# Reading a nanobody interface on a Nif11 domain-containing protein

A tyrosine in a loop is the landmark of this site on the target, a Nif11 domain-containing protein. Its neighbors include a glycine and two arginines, while nearby helices contribute isoleucine, threonine, leucine and phenylalanine. The binder was a 120-residue nanobody (VHH), numbered sequentially along its chain.

Target sequence: MSIIFVPPLITLLLSRESEKGSPLTEEEVNSIRDDAIAIGLDSETALAMAESRGYRDIDPENCWAEWLAFKSDK

Starting nanobody: QVQLQESGGGLVQAGGSLRLSCAASGSSFYILGAGWYRQAPGKQRELVAHSGLFESPTYADSVKGRFTISRDNAKNTVYLQMNSLKPEDTAVYYCNARIFEIGTDAYDYWGQGTQVTVSS

Backbone model:
Amino acid sequence: MSIIFVPPLITLLLSRESEKGSPLTEEEVNSIRDDAIAIGLDSETALAMAESRGYRDIDPENCWAEWLAFKSDK
Amino acid sequence: QVQLQESGGGLVQAGGSLRLSCAASGSSFYILGAGWYRQAPGKQRELVAHSGLFESPTYADSVKGRFTISRDNAKNTVYLQMNSLKPEDTAVYYCNARIFEIGTDAYDYWGQGTQVTVSS
């Protein structure tokens, strides 16, 4: 069983930062991750969904670091 | 309402190089993934190179070591540097991008294609 965010965590963070109007803090990023809606899927279905997306979503166990990397890369 | 426009194609002799560009235009969008595909006459469109998030780019076996995908986020532009070109690289090259627009969902966008012709 694999966990997939719906909507993808990266898009949720982008939307929430846009709503805030200023950069998200680490505490805010982690809180958004903790409240995000996730579903459990069998491994084959989860892989197919990830491939359909065309990009890997943020790893929830490294959420702040990957968010910062995305923001610095733009 | 994002649009993708390829450029940089043309005629080149075998062994030469070309750099393709794919410029995204629109308002309030983020490129989450981008890639280059190609289609030669009578063949199916095939993936050439793909750049997602948080991962190294991937390449078709036939182009590894010769082609490099990259991005300039300030210009919302994706590039394909093509070196050591061979006649079998002749195709129409298409840019594809998965783009997120605030307030909607992420969608795939395609450019119209740019012709690359490699002569022997």
């Amino acid at each position: 069983m694999s966990i997939i965010f719906v909507p993808p965590l990266i898009t949720l963070l982008l939307s929430r930062e846009s709503e805030k109007g200023s950069p998200l803090t680490e505490e805010e990023v982690n809180s958004i991750r903790d409240d995000a809606i996730a579903i459990g899927l069998d491994s084959e279905t989860a892989l197919a969904m990830a491939e359909s997306r065309g990009y890997r979503d943020i790893d929830p166990e490294n959420c702040w670091a990957e968010w910062l990397a995305f923001k610095s890369d733009k | 309402q994002v649009q993708l426009q390829e450029s940089g194609g043309g005629l080149v002799q075998a062994g030469g190089s070309l750099r393709l560009s794919c410029a995204a235009s629109g308002s309030s969008f983020y490129i989450l993934g981008a890639g280059w595909y190609r289609q030669a006459p009578g063949k199916q469109r095939e993936l050439v190179a793909h750049s997602g998030l948080f991962e190294s780019p991937t390449y078709a076996d036939s182009v590894k070591g010769r082609f490099t995908i990259s991005r300039d986020n300030a210009k919302n532009t994706v590039y394909l540097q093509m070196n050591s070109l061979k006649p079998e690289d002749t195709a129409v090259y298409y840019c594809n991008a998965r783009i997120f627009e605030i307030g909607t969902d992420a969608y795939d966008y395609w450019g119209q294609g740019t012709q690359v012709t490699v002569s022997s």

Every structure and outcome described here was computed, and none comes from a binding experiment.

In the starting model, the nanobody's CDR1 loop touched target L14, Y55 and F70. CDR2 followed the target loop from G54 to I58 and reached E66 and F70, while CDR3 met both that loop and the helix bearing target T11, L14 and S18. Framework residue N73 hydrogen-bonded to target D73. Each variant carried one nanobody mutation and was compared with the current lead, the best design up to that point.

## CDR3 and CDR1 at the target's loop and helices

R98V, in CDR3, was predicted to be advantageous. The arginine had hydrogen-bonded to the backbone of target S52 and R53 and lain against R53 and Y55. Valine kept only the Y55 contact, while nanobody L32 gained target I10. A compact nonpolar group may suit this spot better than a long, charged one beside a target arginine, even at the cost of hydrogen bonds. This variant became the current lead.

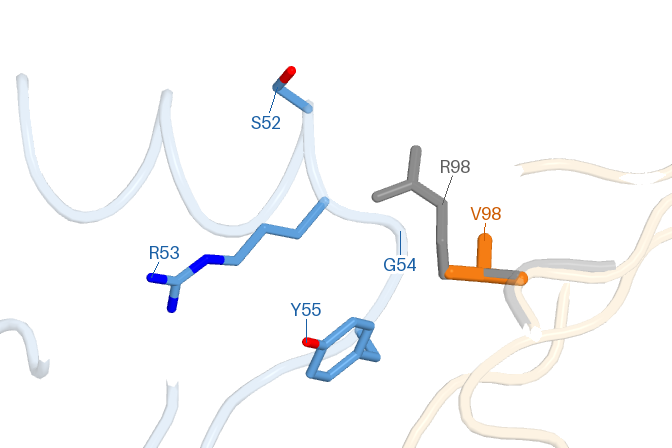
R98V near target S52, R53, G54 and Y55, with the old side chain gray, the new one orange and target residues blue. Here and below, any dashes link polar atoms that lie close in one sampled model; the text follows the consensus of the predictions, so the two can differ.

Y30H, in CDR1, was predicted to be tolerated, with no real change. Tyrosine had touched target L14 and F70, whereas the smaller histidine reached only L14. The F70 contact from this position therefore seemed dispensable. With nothing gained, the lead kept its tyrosine.

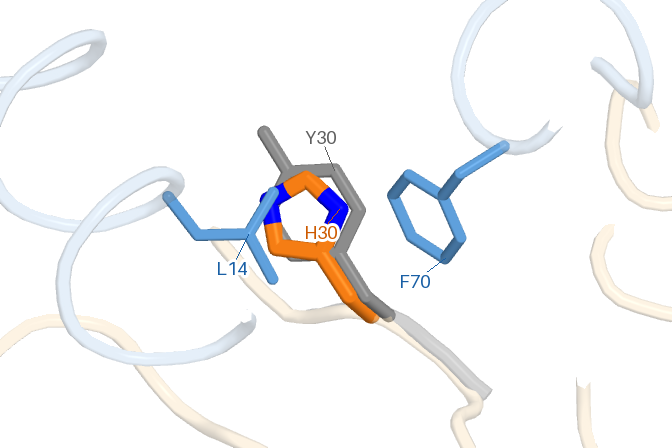
Y30H with target L14 and F70.

Predicted affinity fell sharply with F100L in CDR3. Leucine still met target T11 and L14, as phenylalanine had, but nanobody L32 lost target I10 and nanobody I102 lost target S18. The broad ring may cover this helix face, and position its neighbors, in a way a smaller branched chain cannot.

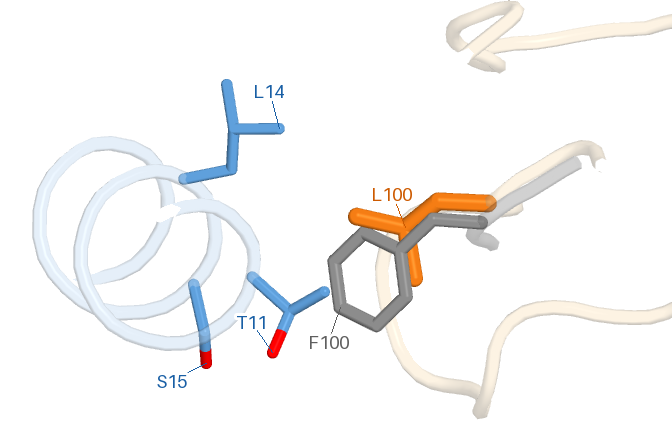
F100L beside target T11, L14 and S15.

L32W, in CDR1, was predicted to be severely damaging. Leucine had nestled among target I10, Y55 and F70, but with tryptophan the complex could not be modelled reliably. There were no trustworthy new contacts to read, although the double ring was plausibly too large for the space.

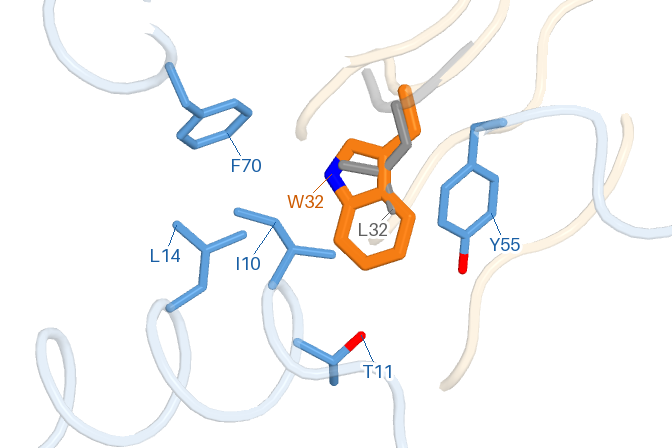
L32W amid target I10, T11, L14, Y55 and F70.

## The CDR2 and CDR1 surface around target F70

With F54L in CDR2, predicted affinity fell. Phenylalanine had spanned target R56, D57, I58, E66 and F70, and its backbone had hydrogen-bonded to R56. Leucine touched only target E66 and A69. Nanobody L53 gained target I10, but Y30 and L32 both lost target F70, suggesting that the ring also helped seat the surrounding loops.

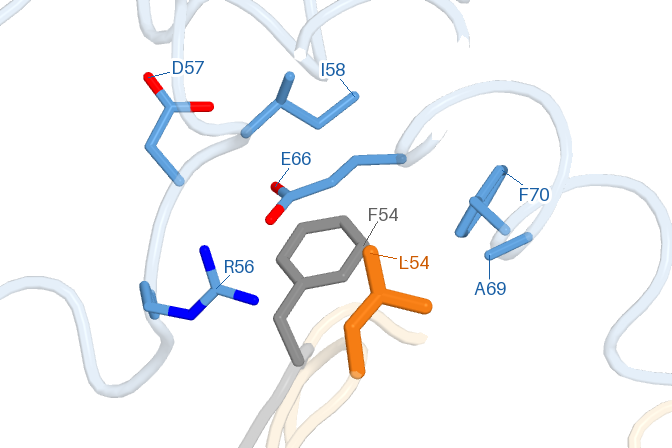
F54L with target R56, D57, I58, E66, A69 and F70.

L32I was predicted to be strongly damaging, though it merely exchanged one isomer for another. Isoleucine retained target Y55 and F70 but lost I10, which nanobody L53 picked up instead. That small shift hardly explains so large a penalty. Isoleucine branches closer to the backbone, so shape may have mattered as well as hydrophobicity.

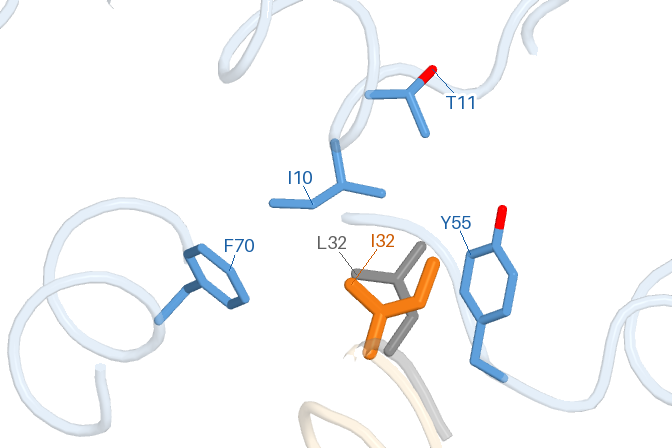
L32I among target I10, T11, Y55 and F70.

Next door in CDR1, G33I lowered predicted affinity steeply. Glycine had only grazed target G54. Isoleucine reached target Y55, but nanobody H50 lost both its contact and its hydrogen bond with target G54, and L32 lost target I10. A side chain here probably pushed the surfaces out of register.

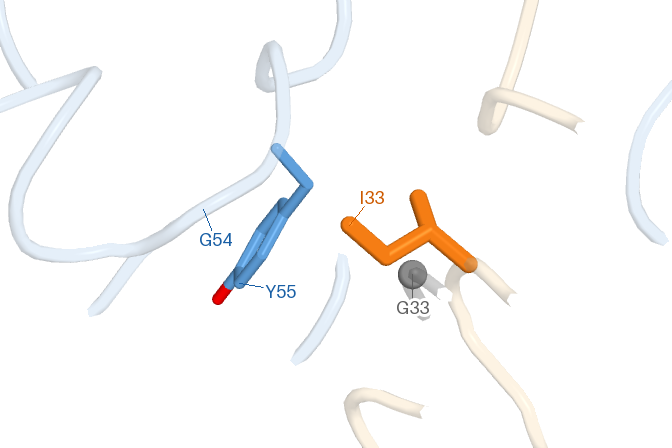
G33I next to target G54 and Y55.

F54H was predicted to be damaging. Of phenylalanine's partners, histidine kept only target I58 and E66, and the backbone hydrogen bond to target R56 disappeared. Nanobody E55 also lay less closely against R56, though L53 gained target I10. Taken with the leucine variant, this suggested that the position needed a ring both large and nonpolar.

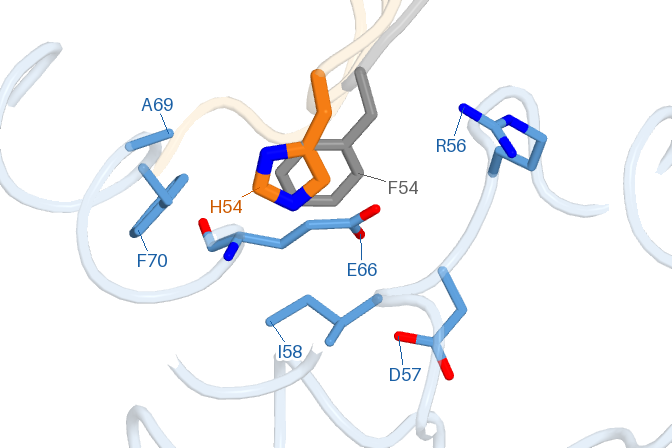
F54H facing target R56, D57, I58, E66, A69 and F70.

## CDR1 and CDR3 around target L14 and Y55

Y30W left predicted affinity essentially unchanged. Tryptophan touched target L14 and F70 just as tyrosine had, while nanobody I102 shifted from target L14 to S15. Rings of quite different sizes had now been accepted here, as might be expected at a roomy edge of the interface. The lead stayed as it was.

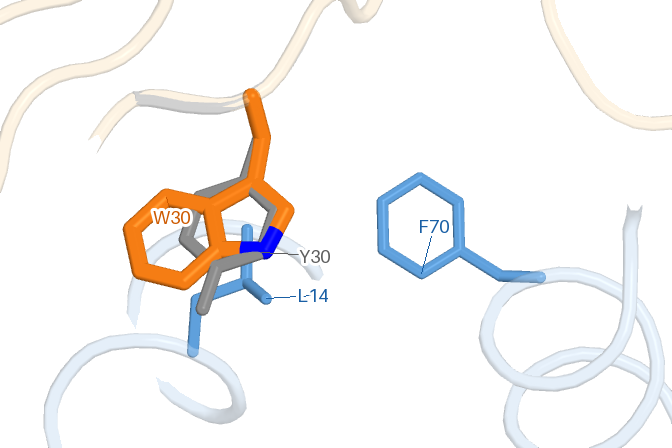
Y30W alongside target L14 and F70.

For L32Y, the predicted damage was severe. Leucine's fit among target I10, Y55 and F70 gave way to a complex with no dependable modelled arrangement. Both aromatic replacements and the isomer had fared badly, pointing to a space closely matched to leucine's size and shape.

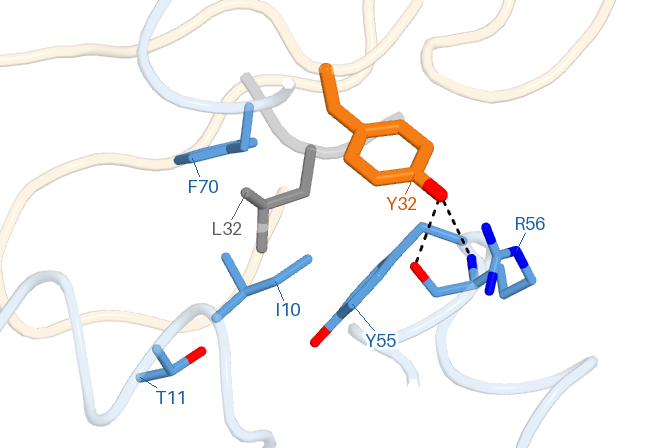
L32Y with target I10, T11, Y55, R56 and F70.

Predicted affinity rose with A106P in CDR3. Alanine had made no lasting contact with the target, whereas proline rested against target T11 and Y55. Its ring added nonpolar surface between the helix and the loop, and its restricted backbone may also have steadied CDR3. The current lead now carried R98V/A106P.

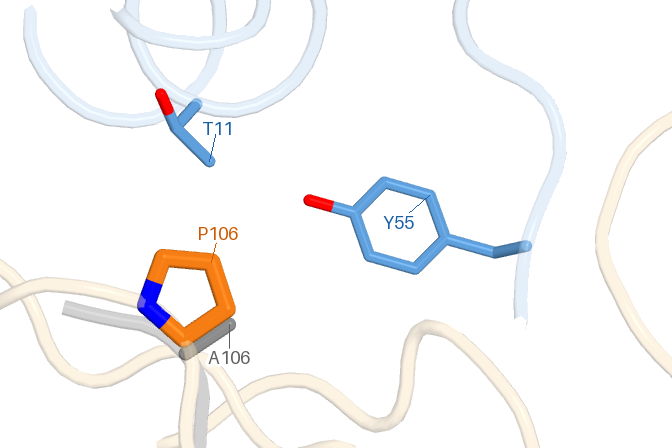
A106P near target T11 and Y55.

G33N was predicted to be highly damaging. In this lead, glycine lightly brushed target G54 and Y55. Asparagine formed a hydrogen bond to the G54 backbone, yet that did not compensate. Since polar and nonpolar replacements both did poorly, the position probably lacked room for a side chain or needed glycine's backbone freedom.

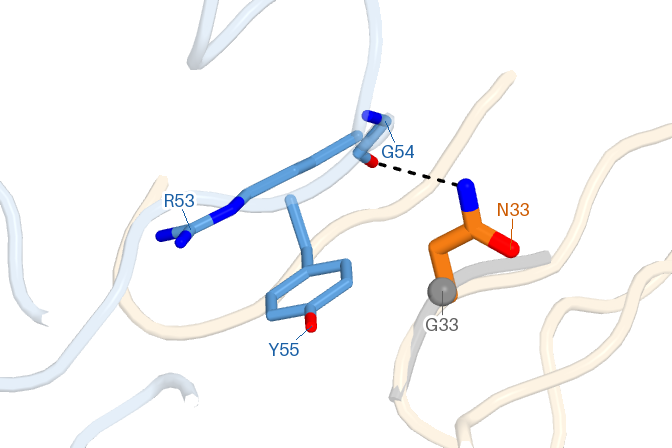
G33N beside target R53, G54 and Y55.

## CDR2 along the target loop and CDR3 on the helix

L53Y, in CDR2, brought a fall in predicted affinity. Leucine had lain against target Y55 and F70. Tyrosine left Y55 for target A69, F70 and D73, hydrogen-bonding to the backbone of the first two and to D73. Nanobody F54 gained target I10, but E55 lost its salt bridge to target R56. The new polar bonds apparently did not repay the altered fit along the loop.

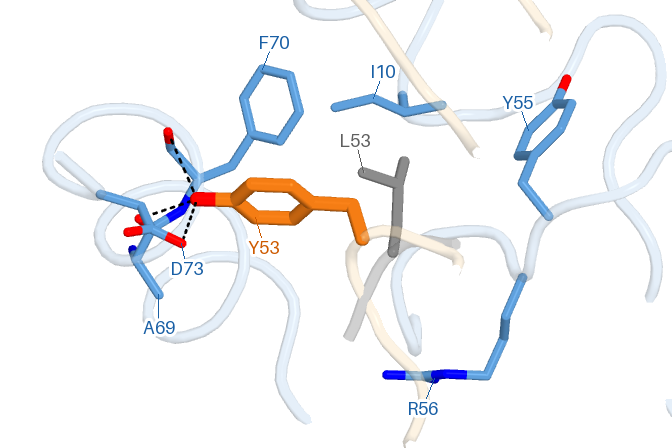
L53Y with target I10, Y55, R56, A69, F70 and D73.

F100K was predicted to be very damaging. Phenylalanine had covered target T11 and L14, but lysine held only T11, and nanobody I102 lost L14 too. A flexible, charged chain was probably a poor cover for this largely nonpolar patch.

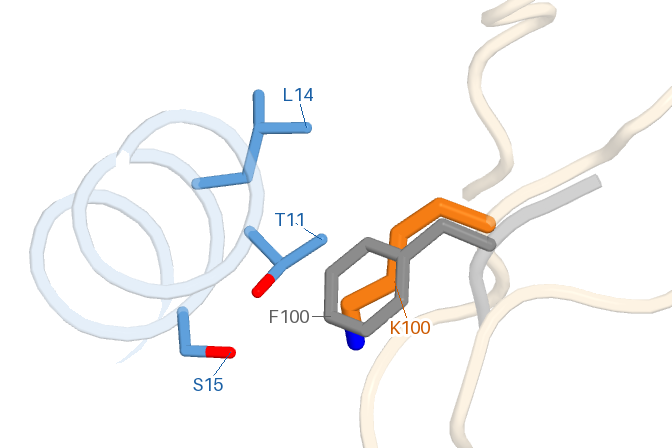
F100K at target T11, L14 and S15.

Predicted affinity also fell with L53W. Tryptophan kept target F70 but exchanged Y55 for D73. Nanobody V98 gained target G54, while E55 lost target R56 and N73 lost its hydrogen bond to the backbone of target D73. Like tyrosine, this bulky ring reached toward D73 and seemed to unsettle its neighbors.

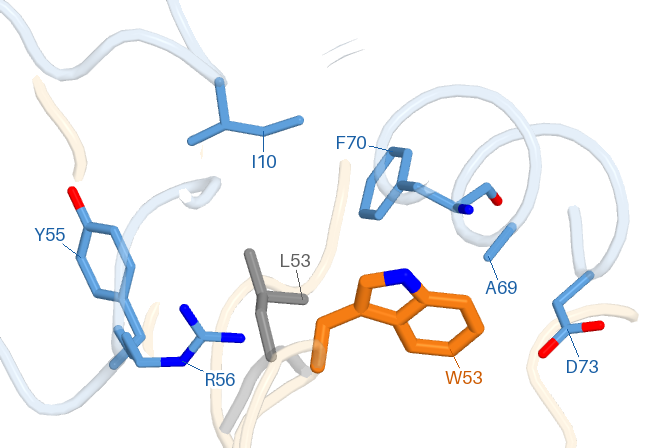
L53W among target I10, Y55, R56, A69, F70 and D73.

F100L, now made in the R98V/A106P lead, again caused a large predicted drop. Leucine preserved the contacts with target T11 and L14, and nanobody I102 once more lost target S18. The added proline had not relieved the apparent need for phenylalanine's broad ring.

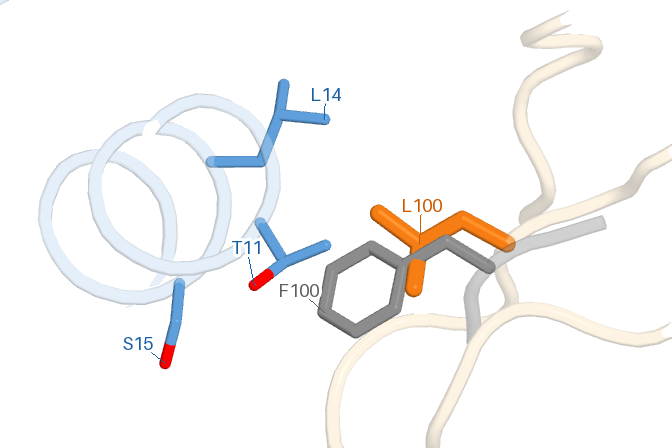
F100L in the proline-containing lead, with target T11, L14 and S15.

E55L, in CDR2, was predicted to be advantageous. Glutamate had contacted target R56 and formed a salt bridge with it. Leucine gave up that charge pair but lay along target A50, G54, Y55 and R56. Nanobody L53 traded target Y55 for I10 and gained a backbone-to-backbone hydrogen bond with target R56. Meanwhile, nanobody H50 lost its hydrogen bond to target G54, and F54 lost target D57. Broader nonpolar contact and closer backbone pairing probably outweighed these losses, and the mutation was kept.

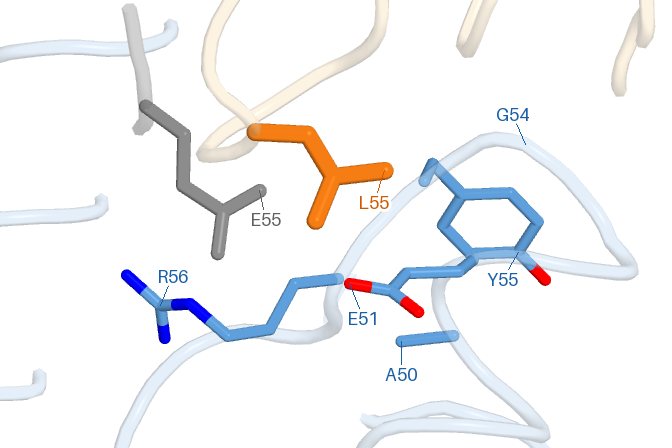
E55L with target A50, E51, G54, Y55 and R56.

## The whole interface

The best design overall was R98V/A106P/E55L. Its predicted affinity was far above that of the starting nanobody, and its interface was modelled with confidence.

Final nanobody: QVQLQESGGGLVQAGGSLRLSCAASGSSFYILGAGWYRQAPGKQRELVAHSGLFLSPTYADSVKGRFTISRDNAKNTVYLQMNSLKPEDTAVYYCNAVIFEIGTDPYDYWGQGTQVTVSS

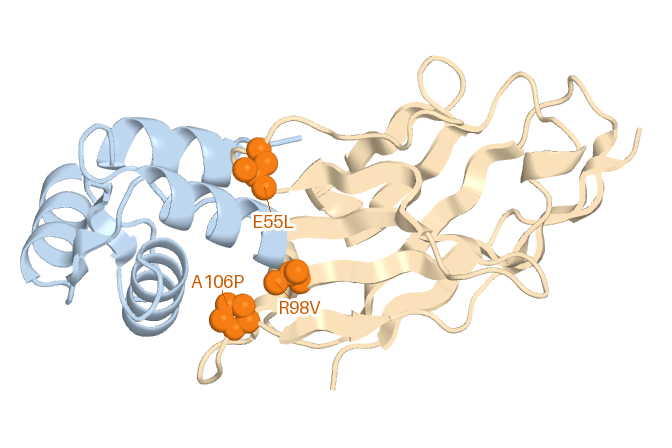
The final complex, with the target pale blue, the nanobody pale orange and side chains that differ from the start as orange spheres.

The predictions favored close-fitting nonpolar side chains around target Y55, supplied in the final model by nanobody L32, L55 and V98. Position 32 needed leucine specifically among the residues tried, with glycine beside it at 33. Along the target loop, the preferred CDR2 residues were leucine at 53 and phenylalanine at 54, both hydrogen-bonding through their backbones to target R56, with the phenylalanine also covering target I58 and E66.

On the helix bearing target T11 and L14, the predictions favored phenylalanine at nanobody position 100, flanked by I102 and by a proline at 106 that touched T11. Position 30 accepted each ring tried.

The changes to avoid, by these predictions, were large aromatics at nanobody positions 32 and 53, isoleucine at 32, side chains at 33, and smaller or more polar substitutes for either interface phenylalanine. Extra hydrogen bonds did not rescue a poor fit, and the charged residues at 55 and 98 were better replaced by aliphatic ones shaped to the target's surface.